A phenylalanine, set on a strand between a glutamate and a leucine, is the landmark of this site on a nonstructural protein from unclassified Microviridae. The binder is an antibody Fv. Nothing here has been tested at the bench: all structures and effects on binding are computed.

Target: MKHAVFSVRDTCVGSFLLPMFFQNGAAAVRALGDAVNRPDKDNNFHQHPEHYQLYRVGDFDDETGMLESQVPEFLVDCQSLVR

Starting antibody: VH: QVQLVESGGGLVKPGGSLRLSCAASGFSFRKHWMNWVRQAPGKGLEWVGRINTKMFNYTTDHAAPVKGRFAISRDDSENTLYLQMNSLKTEDTAVYYCTTAIFQLIEGGYTFSMVWGQGTMVTVSS VL: DIQMTQSPSSLSASVGDRVTITCRAGQSVNDDLNWYQQKPGKAPKLLIYAADDHASGVPSRFSGSGSGTDFTLTISSLQREDFATYYCQQLYSLWSFGGGTKVEIK

A model of the two together, with the target as the first chain:
């Protein structure tokens, strides 16, 4: 079975954070939205949502152990997830 | 309001060329992959191709039947997507849609949406 | 290209009927599957995304199920406004659509 791989891009640095696994894009957006709206002064997604973007970056095959990359596909800005 | 509007369709002879436009508004056009999808009269939906963003060098992918004949481009300053169609064939006769996927915040959560234009008709006939 | 096989190609049904439409992918597309409704002269309207999630404003009588290669759209009690053509679409890789299912009034 293949698992979707996502990463958040920090637009101030121009780099992607460590990748994460979710069932699909909707699950990733939901999890990131919850993180964006957690009111914690150490939470950069909450403090600076305009700096972060969610992308799908590949797949992981749990039968072969292969990571497969794709050209990153933009899903959403963290700013758009602010409640 | 999120909107896509296609234009540039019309009648053209086989072997001819035509350029379609898709005007986008209400979302961050420059950040999204953009797609073309067509539908021949009385037939199903067929993906034509897509174009990535400036960050990824505007790379494109095309469906096999149009590869080498169609070219996708975009102008991010004008929020406009283009489809250049060359060497047109009668089987290219279709309504052409531009479309993209977006995620939106709605009451009670986040939702996935597909934005579609209303389409523009291209007729290729002698 | 991932081929999407949709069945049936058409069906006739009465208001109140339960309708089931299936879509099979030639290889796993995980949950990256949309269902659309399309009426003549109109753009497709998204009903279901991620195999089983409702798009905004879609009535609860529409439901999606499945993952991997086999997917189902169910209309639990067909209404007069549901007579349309339905398409599945995979978004796992380069997009592809099923051939469509025309739902007609009996």
């Amino acid at each position: 079975m293949k698992h979707a791989v996502f990463s958040v891009r920090d637009t101030c640095v121009g780099s992607f954070l460590l990748p994460m696994f979710f069932q699909n894009g909707a699950a990733a957006v939901r999890a990131l939205g919850d993180a964006v709206n957690r009111p914690d002064k150490d939470n950069n997604f909450h403090q600076h949502p305009e700096h972060y973007q969610l992308y799908r970056v590949g797949d992981f095959d749990d039968e072969t152990g292969m990571l497969e990359s794709q050209v990153p596909e933009f899903l959403v800005d963290c700013q758009s997830l602010v409640r | 309001q999120v909107q896509l509007v296609e234009s540039g369709g019309g009648l053209v002879k086989p072997g001819g060329s035509l350029r379609l436009s898709c005007a986008a508004s209400g979302f961050s056009f420059r950040k999204h992959w953009m797609n073309w999808v067509r539908q021949a009269p009385g037939k199903g939906l067929e993906w034509v191709g897509r174009i990535n963003t400036k960050m990824f060098n505007y790379t494109t992918d095309h469906a096999a039947p149009v590869k080498g004949r169609f070219a996708i481009s975009r102008d991010d300053s004008e929020n406009t997507l283009y489809l250049q169609m060359n060497s047109l064939k009668t089987e290219d006769t279709a309504v052409y849609y531009c479309t993209t996927a977006i995620f939106q915040l709605i009451e009670g959560g986040y939702t996935f949406s597909m934005v579609w234009g209303q389409g523009t008709m291209v007729t290729v006939s002698s | 290209d991932i081929q999407m096989t949709q069945s049936p190609s058409s069906l006739s049904a009465s208001v109140g009927d339960r309708v089931t439409i299936t879509c099979r992918a030639g290889q796993s597309v995980n949950d990256d599957l949309n269902w659309y409704q399309q009426k003549p002269g109109k753009a497709p309207k998204l009903l279901i995304y991620a195999a089983d999630d409702h798009a905004s404003g879609v009535p609860s009588r529409f439901s999606g199920s499945g993952s991997g290669t086999d997917f189902t759209l169910t209309i639990s009690s067909l209404q007069r406004e549901d007579f349309a053509t339905y398409y599945c679409q995979q978004l796992y890789s380069l997009w592809s659509f099923g051939g469509g299912t025309k739902v007609e009034i009996k």

Antibody residues carry H: or L: for the heavy or light chain, and target residues have no prefix. Numbering is sequential along each chain. Every mutant is compared with the parent, the best design up to that point.

## Serine in CDR-L1

L:N30 hydrogen-bonds to the backbone of K2. What does the shorter side chain of L:N30S do?

It is predicted to impair binding, and the starting design stays the parent. No reliable pose emerges. Serine may fall short of K2 in this setting, but that is a guess.

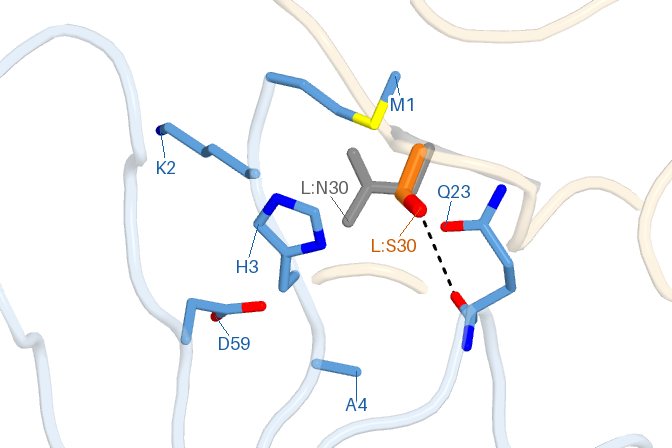
L:N30S near K2, Q23 and D59, with the old side chain gray, the new one orange and target residues blue. Each close-up shows one of several predicted models, with close polar atoms joined by dashes; the text goes by what most predictions agree on, which may be fewer bonds.

## Two larger rings

H:H32 in CDR-H1 rests on F74, while H:F103 in CDR-H3 lies against G25, A26 and V29 of a helix and L75 and V76 of a strand. Is there room for H:H32Y and H:F103W?

The pair is predicted to improve binding and is carried forward. Both rings keep their predecessors' partners. Elsewhere, L:Y92 trades its packing on R56 for a hydrogen bond to K2, and L:Y49 leaves A26. Larger aromatics probably cover these nonpolar surfaces more fully, though neither mutation can be credited alone.

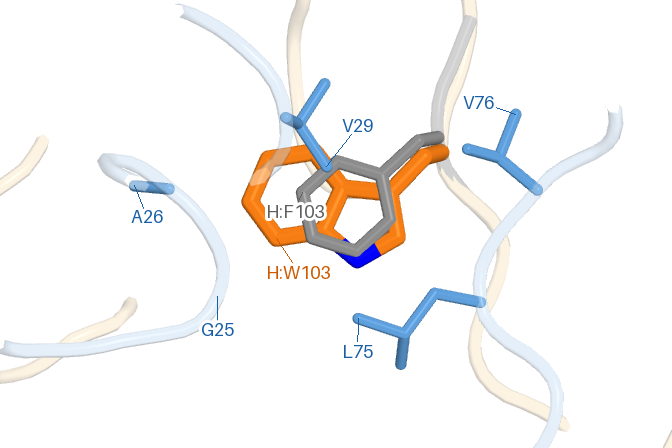
H:F103W with G25, A26, V29, L75 and V76.

## Glycine in CDR-H2

H:Y58 has no lasting contact with the target. What follows when H:Y58G removes its side chain?

Predicted binding hardly moves, so the parent is kept. The glycine also makes no steady contact. H:W33 gains a hydrogen bond to the P72 backbone while L:Y92 loses one to D59. The ring seems to contribute little.

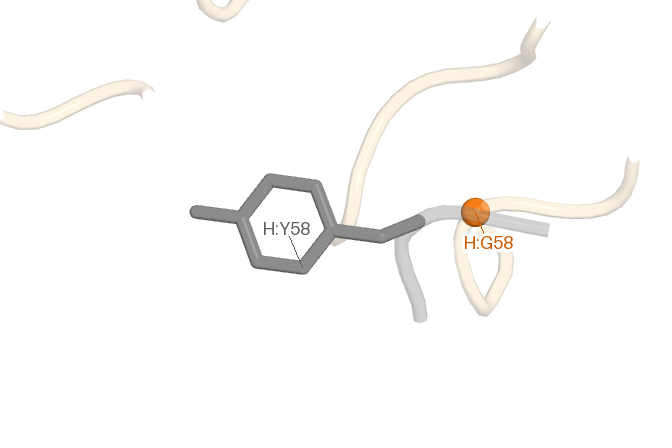
H:Y58G, with no target residue near enough to draw.

## Moving a charge in CDR-L1

In this parent, L:N30 touches K2 and hydrogen-bonds to D59, and L:D32 forms a salt bridge with R56. How do L:N30D and L:D32Q fare together?

They are predicted to diminish binding sharply and are dropped. The complex cannot be modelled with confidence. Neutral glutamine cannot make the salt bridge, and the new aspartate could repel D59; either might be responsible.

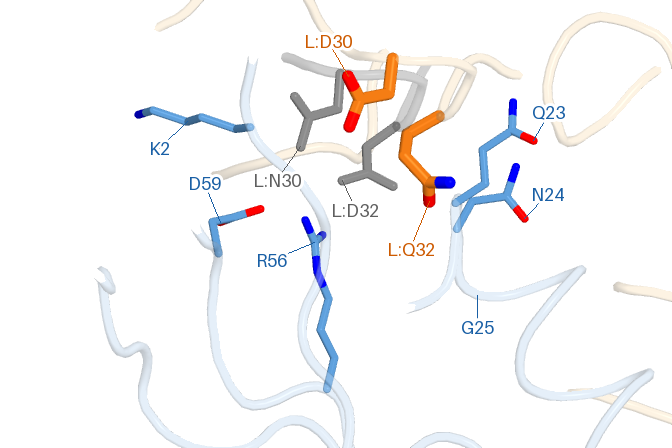
L:N30D and L:D32Q near K2, R56 and D59.

## A branched side chain by R9

H:M55 in CDR-H2 leans on R9 and F16. How does H:M55L compare?

This mutation is predicted to boost binding, and it joins the parent. Leucine keeps R9 but no longer reaches F16. The contacts do not explain the gain, although a less flexible side chain may cost less to hold in place.

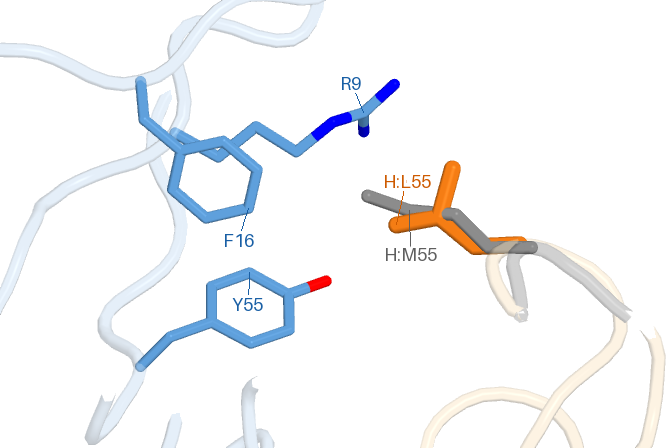
H:M55L beside R9, F16 and Y55.

## Nonpolar residues in the light chain

L:D53 in CDR-L2 only grazes A26 and R30. L:Y92 in CDR-L3 lies against R56 and D59 and hydrogen-bonds to both, using backbone for the R56 link. What comes of L:D53V with L:Y92L?

The mutant is predicted to impair binding and is set aside. Valine finds no steady partner, and leucine merely brushes R56 and D59. The lost hydrogen bonds may matter, as may the removal of a negative charge near R30; this pairing cannot separate them.

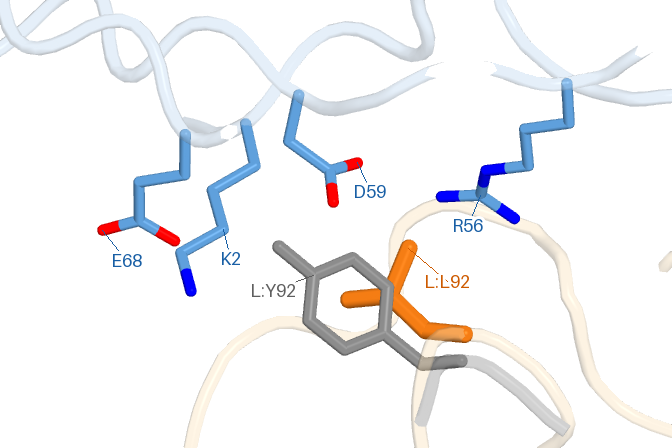
L:Y92L near K2, R56 and D59.

## A smaller residue in CDR-H3

H:F112 makes no regular contact with the target. Does H:F112L matter?

It is predicted to improve binding and is retained. Leucine makes no steady contact either, but L:D53 now forms a salt bridge with R30, while H:W33 slips off V71. The effect is presumably indirect, perhaps through the way CDR-H3 settles against the light chain.

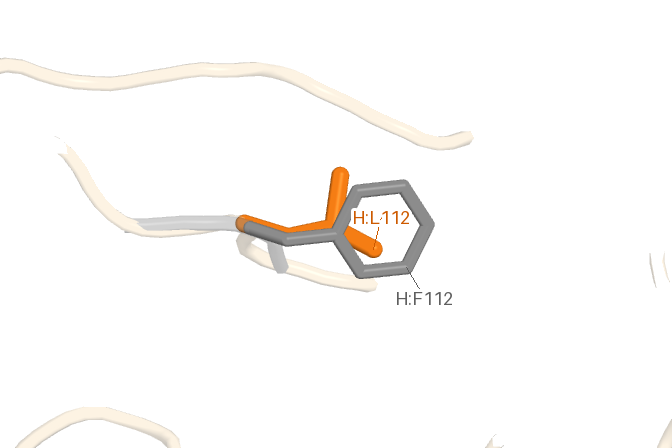
H:F112L, which has no target residue close enough to show.

## Two hydroxyls in CDR-L1

L:N30 hydrogen-bonds to the K2 backbone, and L:D31 packs against and hydrogen-bonds to Q23 and N24. What happens when L:N30S comes with L:D31T?

Together they are predicted to boost binding, giving a new parent. Serine only skims K2 and Q23, and threonine keeps a hydrogen bond to N24. H:W33 returns to V71, and L:Y92 stops packing on R56. These contacts offer no clear reason for the gain. Since L:N30S alone fared worse in the starting design, its effect probably depends on the threonine or on the mutations adopted since.

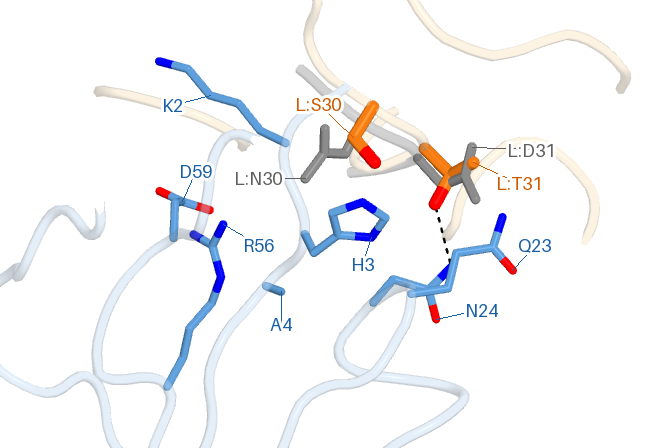
L:D31T and L:N30S near K2, Q23 and N24.

## Histidine in CDR-H3

H:Y110 lies across V29, G33, L81 and R83, with hydrogen bonds to N37, R83 and the L81 backbone. What does H:Y110H make of this spot?

It is predicted to diminish binding greatly, so tyrosine stays. Histidine still touches V29 and L81 and bonds to the S80 backbone, and L:S30 picks up the Q23 backbone. However, all of tyrosine's hydrogen bonds are gone. The smaller ring probably cannot span the distance that tyrosine and its hydroxyl cover.

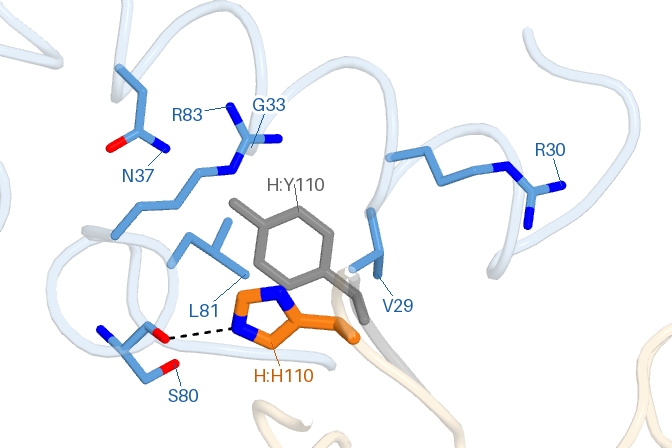
H:Y110H among V29, G33, N37, S80, L81 and R83.

## Replacing two aromatics

H:W33 in CDR-H1 covers V71 and E73 and hydrogen-bonds to the P72 backbone. L:Y92 now rests on K2 and D59. What is the effect of H:W33R with L:Y92L?

This combination is predicted to improve binding, and both mutations are kept. Arginine packs along E73 and forms a salt bridge with it, while leucine touches K2. H:N52 takes over V71 and L:S30 bonds to the K2 backbone, though H:K31 and H:Y110 lose their packing on D77 and R83, respectively. The new charge pair is a plausible driver, but it is not tested alone. L:Y92L may also cost less now that the tyrosine it replaces has no hydrogen bonds to the target.

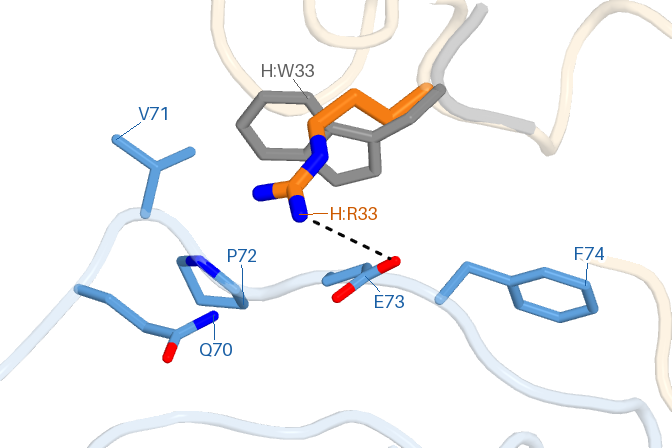
H:W33R alongside V71, P72, E73 and F74.

## One hydroxyl added, another removed

H:F56 in CDR-H2 sits against Y55, V71 and P72. H:Y110 contacts V29, R30, G33 and L81 and hydrogen-bonds to N37, R83 and the L81 backbone. How does the site receive H:F56Y and H:Y110L?

The mutant is predicted to impair binding severely and goes no further. The new tyrosine keeps V71 and P72 but loses Y55. Leucine holds only V29 and L81, without hydrogen bonds. The earlier histidine result makes H:Y110L the likelier cause, although H:F56Y may contribute.

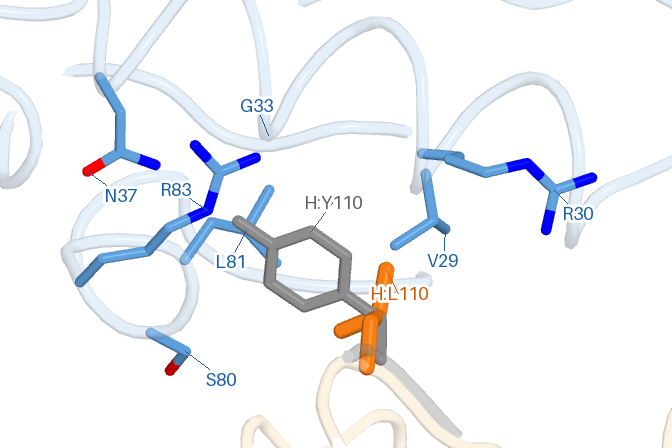
H:Y110L with V29, G33, N37, L81 and R83.

## Charge and bulk in CDR-H2

H:L55 rests on R9, and H:T59 just grazes V71. What do H:L55D and H:T59W bring?

Binding is predicted to stay about level, and the parent stands. Aspartate forms a salt bridge with R9, and tryptophan packs on V71. H:N52 shifts from V71 to a hydrogen bond with the P72 backbone, and H:F56 reaches F16. The new contacts may simply replace old ones, and a charge pair must also repay the cost of shedding water.

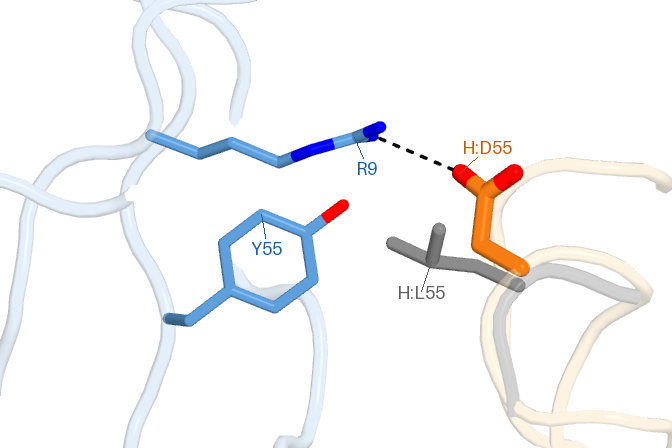
H:L55D near R9 and Y55.

## Glycine in a new background

H:Y58 still has no steady partner on the target. How does H:Y58G behave in the current parent?

Again, binding is predicted to be essentially unchanged, and the mutation is not adopted. No contacts are gained or lost, which fits a position outside the interface.

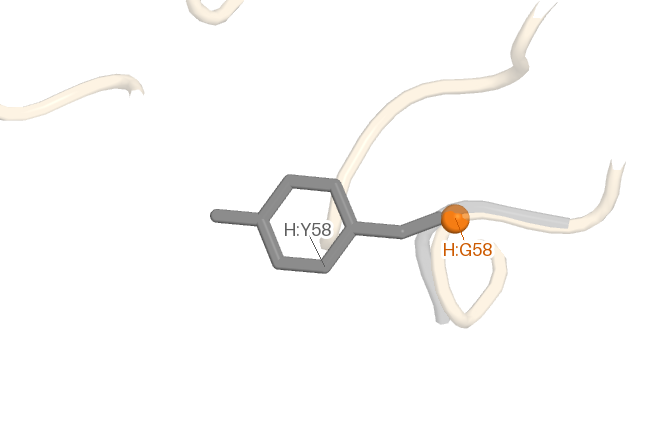
H:Y58G, too far from the target for any of its residues to appear.

## Isoleucine and aspartate

H:W103 spans G25, A26, V29, L75 and V76, and L:S30 hydrogen-bonds to the K2 backbone. Where do H:W103I and L:S30D lead?

They are predicted to diminish binding drastically and are discarded. No dependable pose is found. Isoleucine probably leaves much of the nonpolar patch uncovered. However, aspartate at L:30 also appeared in the earlier CDR-L1 pair that fared badly, so the blame cannot be assigned.

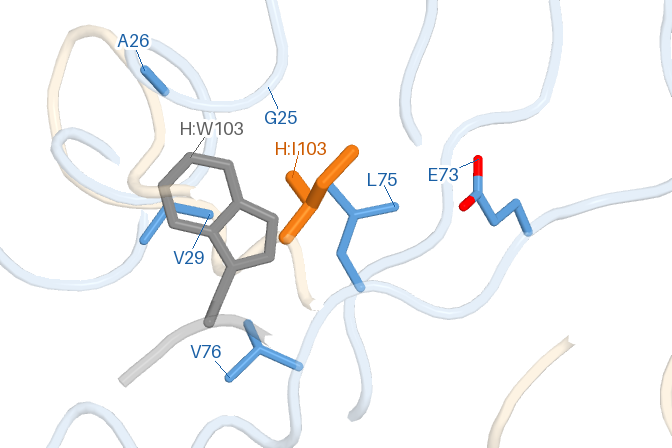
H:W103I, overlaid on the parent's pose, with G25, A26, V29, L75 and V76.

## Opposite charges near K2

L:S28 in CDR-L1 scarcely touches K2, while L:L92 packs against it. What changes with L:S28E and L:L92R?

Little changes in predicted binding, so the parent remains. Glutamate only brushes M1 and K2. Arginine packs on K2 and D59 and forms a salt bridge with D59, but it also sits close to the positive charges of K2 and R56. L:S30 loses its bond to K2. Attraction and repulsion may roughly cancel.

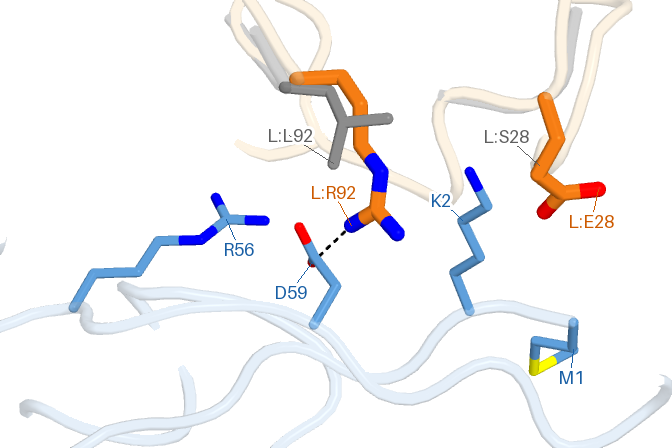
L:L92R and L:S28E near M1, K2, R56 and D59.

## Leucine and glutamate in the heavy chain

H:Y32 lies on F74, and H:F56 on Y55, V71 and P72. What results from H:Y32L with H:F56E?

The pair is predicted to impair binding heavily and is left behind. Leucine still meets F74, but glutamate retains only V71. H:N52 and H:L55 lose V71 and R9, respectively, although H:Y110 regains its packing on R83. A charge on this largely nonpolar patch probably unsettles CDR-H2, and losing the ring against F74 may add to the cost.

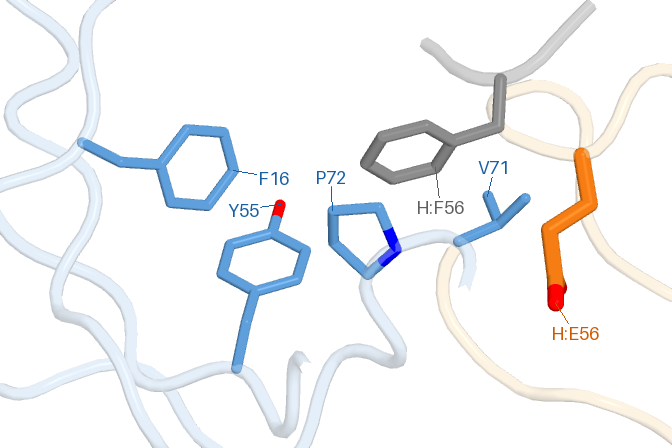
H:F56E near F16, Y55, V71 and P72.

## What the target wants

The best design is the mutant that introduced H:W33R and L:Y92L. It also carries H:H32Y, H:M55L, H:F103W, H:F112L, L:N30S and L:D31T. It is predicted to bind far better than the start, with a confidently modelled interface.

Final antibody: VH: QVQLVESGGGLVKPGGSLRLSCAASGFSFRKYRMNWVRQAPGKGLEWVGRINTKLFNYTTDHAAPVKGRFAISRDDSENTLYLQMNSLKTEDTAVYYCTTAIWQLIEGGYTLSMVWGQGTMVTVSS VL: DIQMTQSPSSLSASVGDRVTITCRAGQSVSTDLNWYQQKPGKAPKLLIYAADDHASGVPSRFSGSGSGTDFTLTISSLQREDFATYYCQQLLSLWSFGGGTKVEIK

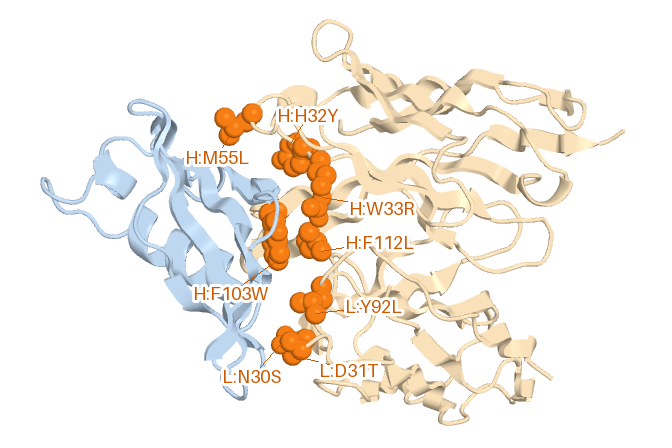
The whole final complex, with the target pale blue, the antibody pale orange and the mutated side chains as orange spheres.

The predictions favor aromatic residues on the nonpolar surfaces: tryptophan at H:103 against V29, L75 and V76, phenylalanine at H:56 against Y55, V71 and P72, and tyrosine at H:32 on F74. The clearest case is tyrosine at H:110, which both packs on V29 and L81 and hydrogen-bonds to N37 and R83. The other preferences rest on paired mutations.

Around these rings, the favored design matches charges: H:K31 with D77, H:R33 with E73, L:D32 with R56 and L:D53 with R30. It places small hydroxyl side chains together at L:30 and L:31, facing K2, Q23 and N24. Leucine suits H:55 beside R9 and H:112 away from the target, and is accommodated at L:92 beside K2.

The predictions argue against shrinking H:110 and, less certainly, against shrinking H:103, charging H:56, placing aspartate at L:30 or neutralizing L:D32. An added salt bridge is no guarantee: the mutants that make one from H:55 or L:92 show no predicted gain.